Fitting a minibinder to a diguanylate cyclase

The site on this diguanylate cyclase from Chloroflexota posed a mixed chemical problem. Its strands and loops offered backbone groups for hydrogen bonding beside greasy and charged side chains, so a binder had to cover nonpolar surface without stranding polar atoms. All structures and binding effects described here were predicted by computation, and none was measured.

Target sequence: MLTPSAPHATKPRGGPTMADDPISDALRKQQYGLTVVGSKSEGGEPNGMTANWVTQVSFDPRILALAVQSGAHTRQNIEATGVFSISYLPEESKDLSLKFTKKSTSGEGRLEDEPVSYNETGTPVLDAAVAWVECRVVGQAEPGDHVVFYGEVIGGGARDGRSTTLEETGMHYAG

Starting binder, 70 residues: QSRLDEYQEAILEEIRALLEELKKTHPGSDALKDLEKKLAEIEAAEFEDGQSEMLALQSLLGEFEEERRR

Predicted complex (target, then binder):
Amino acid sequence: MLTPSAPHATKPRGGPTMADDPISDALRKQQYGLTVVGSKSEGGEPNGMTANWVTQVSFDPRILALAVQSGAHTRQNIEATGVFSISYLPEESKDLSLKFTKKSTSGEGRLEDEPVSYNETGTPVLDAAVAWVECRVVGQAEPGDHVVFYGEVIGGGARDGRSTTLEETGMHYAG
Amino acid sequence: QSRLDEYQEAILEEIRALLEELKKTHPGSDALKDLEKKLAEIEAAEFEDGQSEMLALQSLLGEFEEERRR
Repeated sequence: MLTPSAPHATKPRGGPTMADDPISDALRKQQYGLTVVGSKSEGGEPNGMTANWVTQVSFDPRILALAVQSGAHTRQNIEATGVFSISYLPEESKDLSLKFTKKSTSGEGRLEDEPVSYNETGTPVLDAAVAWVECRVVGQAEPGDHVVFYGEVIGGGARDGRSTTLEETGMHYAG
Repeated sequence: QSRLDEYQEAILEEIRALLEELKKTHPGSDALKDLEKKLAEIEAAEFEDGQSEMLALQSLLGEFEEERRR
């Protein structure tokens, strides 16, 4: 895909950059909260997916926009059930976030061996989260290769501590 | 071919180039064997989506870069 001219020492940048692209460089300057999206299948099978394309877009009602790649399992779950949760990860959660990159294995109140709780929507909330919300979908759009779900916040909680960003892990998803 | 696919392939190409370099500079290393196993696991995995794969690839690339510095 990209040419291999990037691997020699003339490209000293954070993360892989195969060619100079000022738009990609600009888009990668934005900081994103690091979260796990909780969802469930119509049959009730829970799933967690690490996500950074989450933001509040309304106060009245409170609405989050969540972008999910169009082919993702999480998209199918959210479209089928109309609900999802967001778990905001605490500091130093790189390893925790990497547990939710594949279809989740569930059992005995856990996802990927992480304790979870269930509240208003029946979608999993990570017990390790510093904060969480649950959402009911009130709309969606698909302007490109991700579906944006608009989720009205119907429940949530927080505890003491700071949430973290994807940038603080040294990773990115933008460009 | 999507922009996301291109980014993913570029990371894989960089990881494979580092692997070939490390085979020459760290032959038989236990750390290198572990990194090769992780690469095989990523290549066999069914990721939730392209974001998930990008995060896993970036994490593994970082481990290869750390090993090269040793």

Each candidate was made from, and compared with, the best design so far, called the reference. Replaced residues always belong to the binder.

The first candidate changed helix 1: Leu4 to Tyr, Glu6 to Leu and Tyr7 to Thr. Leu4 had grazed target Gln69 and Tyr173, Glu6 had no steady partner, and Tyr7 had rested on target Gly175. Computed binding went down. Tyr4 packed against target Tyr173, but Leu6 and Thr7 held nothing, so the new contact may not have repaid the lost one.

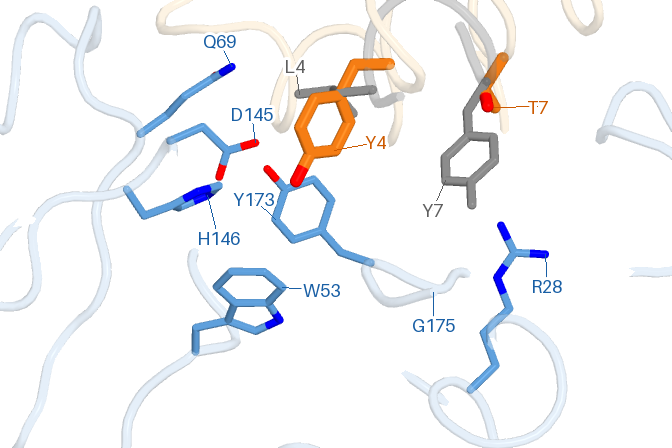
Tyr7 to Thr and Leu4 to Tyr near target Gln69, Tyr173 and Gly175, with old side chains gray, new ones orange and target residues blue. Each close-up shows one of several predicted models, with close polar atoms joined by dashes; only those that persist from model to model count as bonds in the text.

Glu6 to Pro, Tyr7 to Arg and Phe64 to Met came next; only Tyr7 had held a steady contact. Computed binding again went down. Arg7 merely brushed target Asp145, the other two found no partner, and binder Ile11 left target Pro16. Proline lacks a backbone amide hydrogen and may have disturbed helix 1.

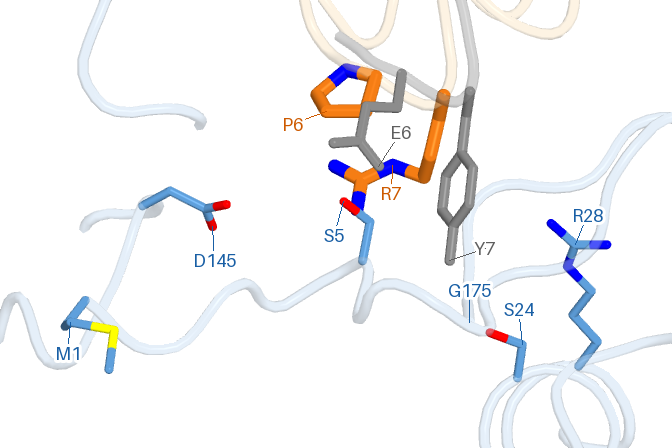
Tyr7 to Arg and Glu6 to Pro, with target Ser24, Arg28, Asp145 and Gly175.

Leu4 to Met accompanied Leu55 to Asn and Gln58 to Ser in helix 3. Leu55 had lain against target Thr50, Leu166 and Met171, while Gln58 had packed on target Met171 and His172 and hydrogen-bonded to the latter. Computed binding fell. The binder shifted, Met4 and Ser58 had no steady contacts, and Asn55 touched target Met171 and bonded to the His172 backbone. New hydrogen bonds, here and elsewhere, apparently could not replace the lost packing.

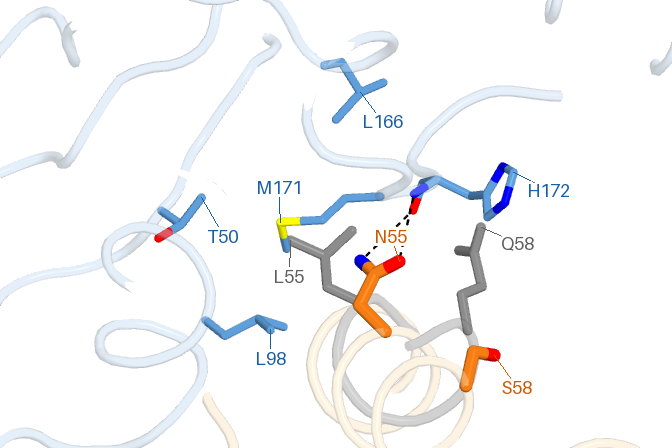
Leu55 to Asn and Gln58 to Ser, with target Thr50, Leu166, Met171 and His172.

Leu4 to Ser, made alone, altered the residue that grazed target Gln69 and Tyr173. Computed binding went down. Ser4 made no steady contact, suggesting that leucine's light touch, or its stronger preference for a helix, was useful.

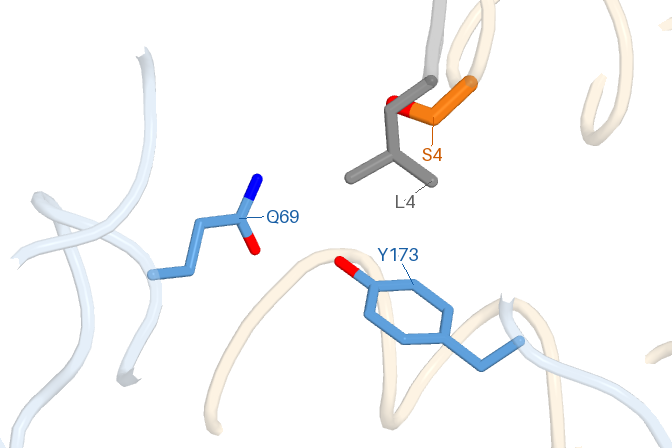
Leu4 to Ser beside target Gln69 and Tyr173.

Another candidate combined Tyr7 to Phe, Glu46 to Leu and Gln58 to Asp. The old residues had met target Gly175, Lys102 (faintly), and Met171 and His172, respectively. The result was a drop in computed binding. Phe7 added target Met18, and Leu46 only skimmed target Lys102 and Lys103. Asp58 kept the hydrogen bonds but lost the packing, and binder Leu55 left target Leu166, so thinner coverage of that patch was a plausible cause.

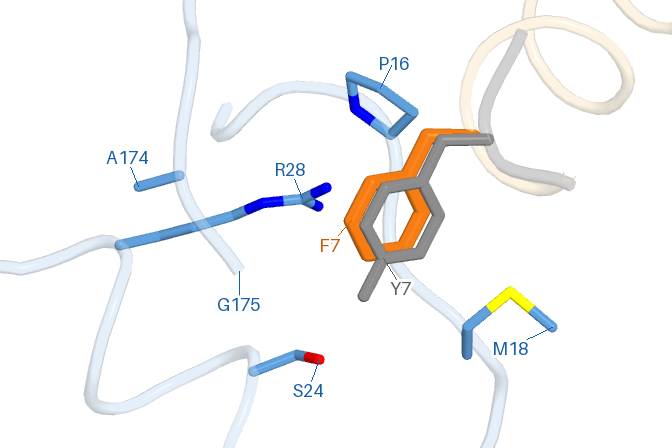
Tyr7 to Phe, with target Pro16, Met18 and Gly175.

Ile11 to Ala, Ala45 to Tyr and Leu55 to Arg replaced residues lying on target Pro16, Lys102 and the Leu166 patch, respectively. Computed binding went down sharply. No reliable arrangement of the complex emerged. Forcing a charge into a nonpolar patch could have been costly, though the other replacements may have contributed.

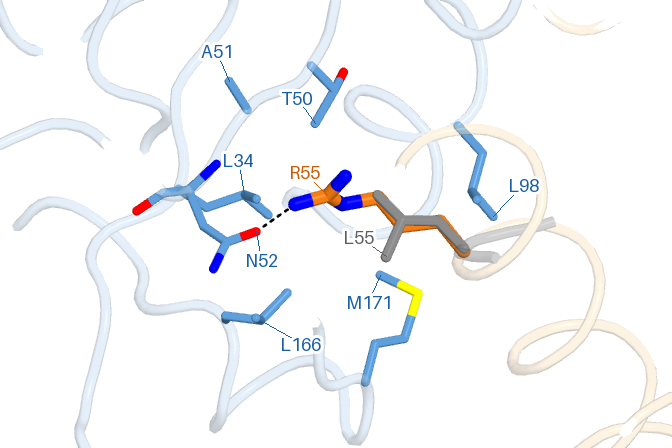
Leu55 to Arg, with target Thr50, Leu166 and Met171.

Ala56 to Val enlarged a helix 3 residue that had just reached target Leu98. Computed binding went up, and this candidate became the reference. Val56 packed against target Thr101, although binder Ile11 lost target Pro16. The two extra methyl groups probably filled spare room at the interface.

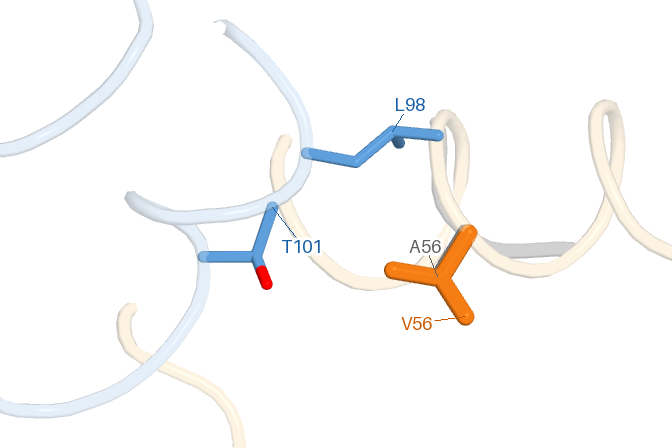
Ala56 to Val beside target Leu98 and Thr101.

With Val56 carried forward, Arg3 to Ser shortened a helix 1 side chain that had only skimmed target Gly175. Computed binding dropped steeply. Ser3 skimmed the same residue, binder Tyr7 lost it, and binder Glu48 gained target Ala72. These small changes did not explain so large an effect.

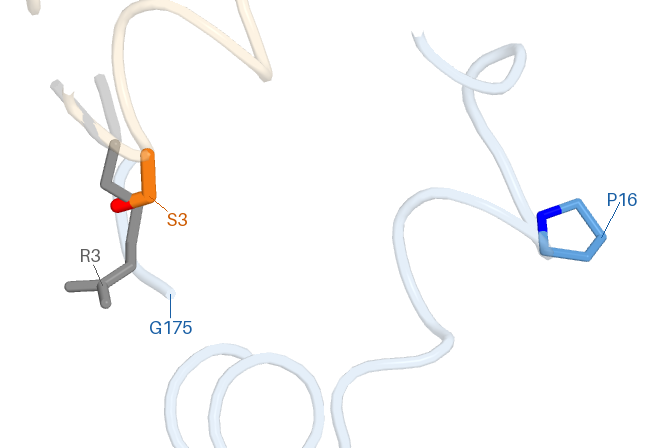
Arg3 to Ser near target Pro16 and Gly175.

Phe47 to Gln, Glu48 to His and Gly50 to Leu altered the loop and the start of helix 3. Phe47 had covered target Thr101 and Lys102, and the Gly50 backbone had bonded to target Gln69. Glu48 had hydrogen-bonded to target Asn47, Thr74 and the backbones of His73, Thr74 and Thr101. Computed binding went far down, leaving no trustworthy placement. Histidine was unlikely to reproduce the carboxylate's network, but its share of the loss was not isolated.

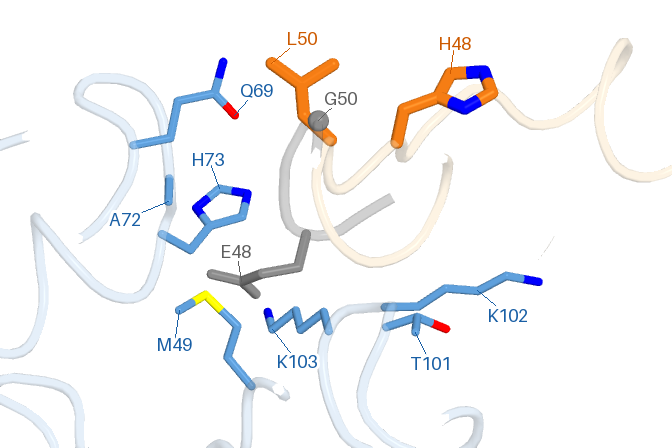
Glu48 to His and Gly50 to Leu, laid onto the earlier design's pose, with target Gln69, His73, Thr101 and Lys102.

Glu6 to Ile, Ala45 to Phe and Val56 to Ser followed. Glu6 had been free, Ala45 had grazed target Lys102, and Val56 had sat on target Thr101. Computed binding declined. Ile6 reached target Pro16 and Phe45 packed on target Lys102, but Ser56 hardly met target Leu98 or Thr101. Binder Tyr7 and Leu55 also lost contacts. The outcome fitted a preference for some nonpolar bulk at position 56.

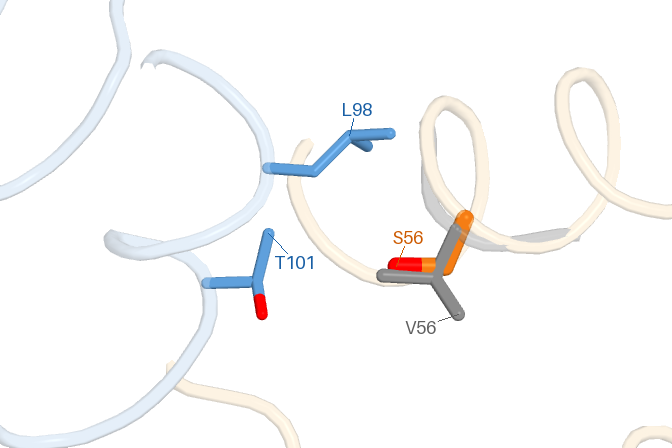
Val56 to Ser beside target Leu98 and Thr101.

Tyr7 to Glu, Lys33 to Arg and Gln51 to Lys were tried together. In the reference, Tyr7 had bonded to target Ser24 and touched Gly175, Lys33 had no partner, and Gln51 had bonded to target Asn52 and packed on Tyr173. Computed binding went up, and all three were kept. Glu7 formed a salt bridge with target Arg28 and touched Met18. Lys51 bonded to the target Thr50 backbone and lay along Ala51 and Tyr173, while Arg33 stayed free. Either the charge pair or the lysine's fit could have helped.

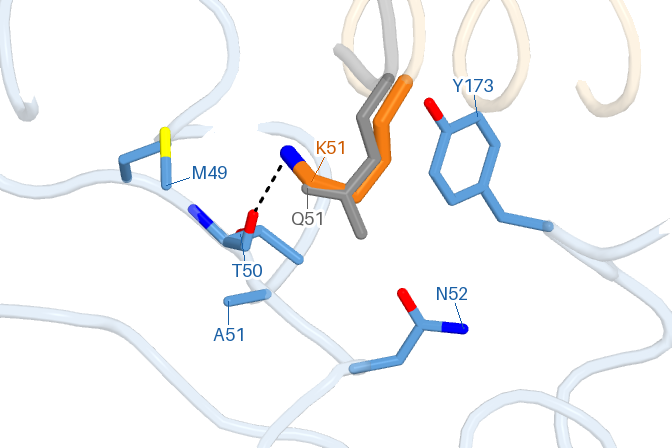
Gln51 to Lys, with target Thr50, Ala51, Asn52 and Tyr173.

The next candidate carried Phe47 to Gln, Gly50 to Leu and Ser52 to Asn. Phe47 and Gly50 had held target Thr101, Lys102 and Gln69 between them, and Ser52 had bonded to the target Thr101 backbone. Computed binding plunged, with no dependable pose. Because Glu48 was unchanged, this region seemed to need more, perhaps the aromatic ring or the small side chains.

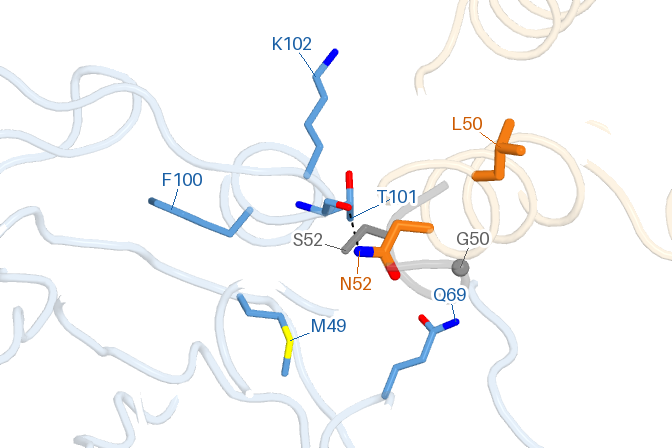
Ser52 to Asn and Gly50 to Leu, with target Met49, Gln69 and Thr101.

Glu13 to Ile, Gly50 to Tyr and Lys51 to Val changed an unpartnered residue and the pair bonded to target Gln69 and Thr50. Computed binding went down a long way. Ile13 stayed free, and Tyr50 kept the backbone bond and packed on target Gln69. Val51 retained only target Tyr173. Losing the lysine's hydrogen bond, or adding bulk at position 50, may have been responsible.

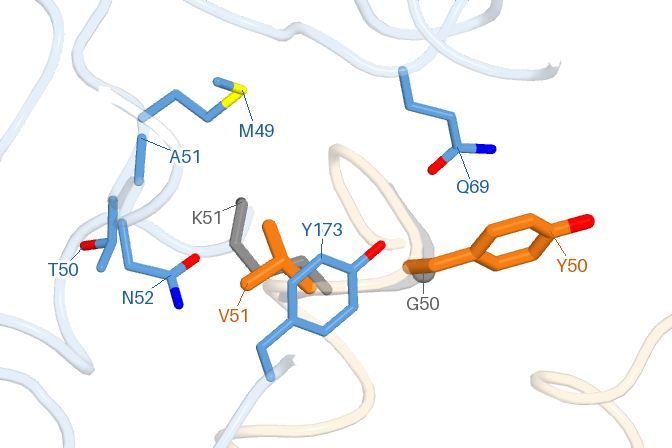
Lys51 to Val and Gly50 to Tyr, with target Thr50, Gln69 and Tyr173.

Glu13 to Gln, Ala45 to Leu and Asp49 to Asn were then combined. Glu13 had been free, Ala45 had skimmed target Lys102, and Asp49 had rested on target Gln69. Computed binding fell heavily. Asn49 kept its contact and the other two held none, but binder Phe47 left target Thr101 and Lys102, and binder Leu4 left target Tyr173. The loop may have become less well seated.

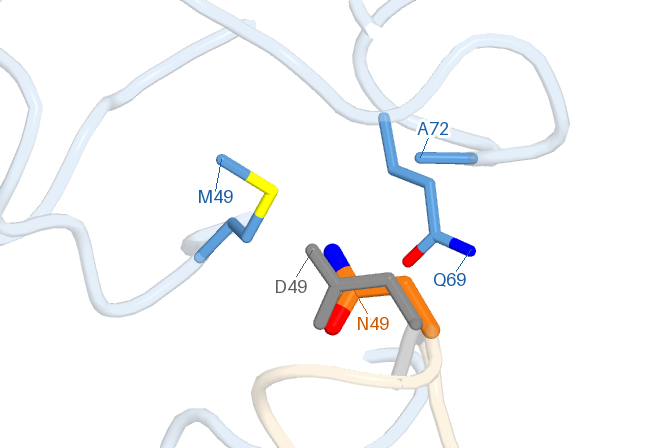
Asp49 to Asn, with target Met49, Gln69 and Ala72.

Gln8 to Ile in helix 1, with Lys37 to Arg and Ile42 to Ala in helix 2, involved residues without steady target contacts. Computed binding went up, making this the reference. The new residues were equally unpartnered, and binder Phe47 lost target Lys102. Contacts did not explain the gain, which might have come from the binder's own fold.

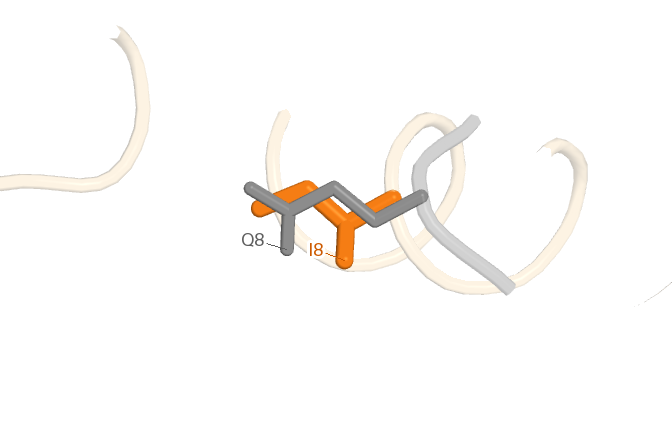
Gln8 to Ile, with no target residue close enough to be drawn.

Glu7 to Lys, Lys51 to Tyr and Gln58 to Asn replaced the partners of target Arg28, of Thr50, Ala51 and Tyr173, and of Met171 and His172. Computed binding went down sharply. Lys7 lost the salt bridge. Tyr51 packed broadly but lacked the backbone bond, binder Leu55 left target Leu166, and Asn58 traded target His172 for the Thr169 backbone. Wider packing apparently could not offset the charge reversal and lost polar partners.

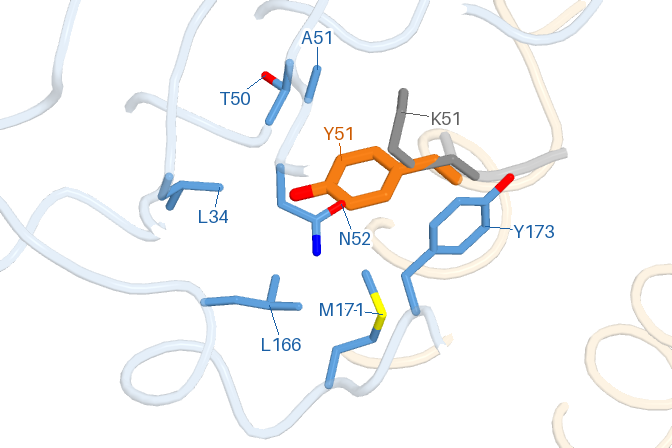
Lys51 to Tyr, with target Thr50, Asn52, Leu166, Met171 and Tyr173.

The best design overall carried Glu7, Ile8, Arg33, Arg37, Ala42, Lys51 and Val56. Its computed binding was far above that of the start, and its interface was confidently predicted.

Final binder: QSRLDEEIEAILEEIRALLEELKKTHPGSDALRDLERKLAEAEAAEFEDGKSEMLVLQSLLGEFEEERRR

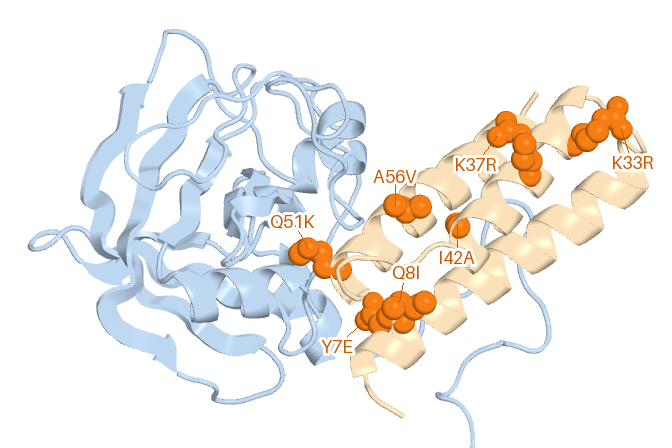
The final complex, with the target pale blue, the binder pale orange and side chains that differ from the start as orange spheres.

The predictions favored a polar anchor flanked by nonpolar packing. In the binder's loop, Glu48 supplied a carboxylate for target Asn47, His73 and Thr74, with aromatic Phe47 on target Thr101 and Asp49 by target Gln69. Helix 3 suited small Gly50 and Ser52, bonding to target Gln69 and Thr101, and a long Lys51 reaching the target Thr50 backbone. Nonpolar Met54, Leu55 and Val56 covered target Tyr173, Leu166, Met171 and Thr101, while Gln58 both packed on and bonded to target His172. In helix 1, Leu4 lay on target Tyr173, and Arg3 and Glu7 ended up paired with target Asp21 and Arg28.

The predictions disfavored serine at binder positions 3, 4 and 56, positive charge at 7, bulk at 50, polar residues at 55 and shorter side chains at 58. Only the serines at 3 and 4 and the valine at 56 were tested alone, so the other preferences remained inferences.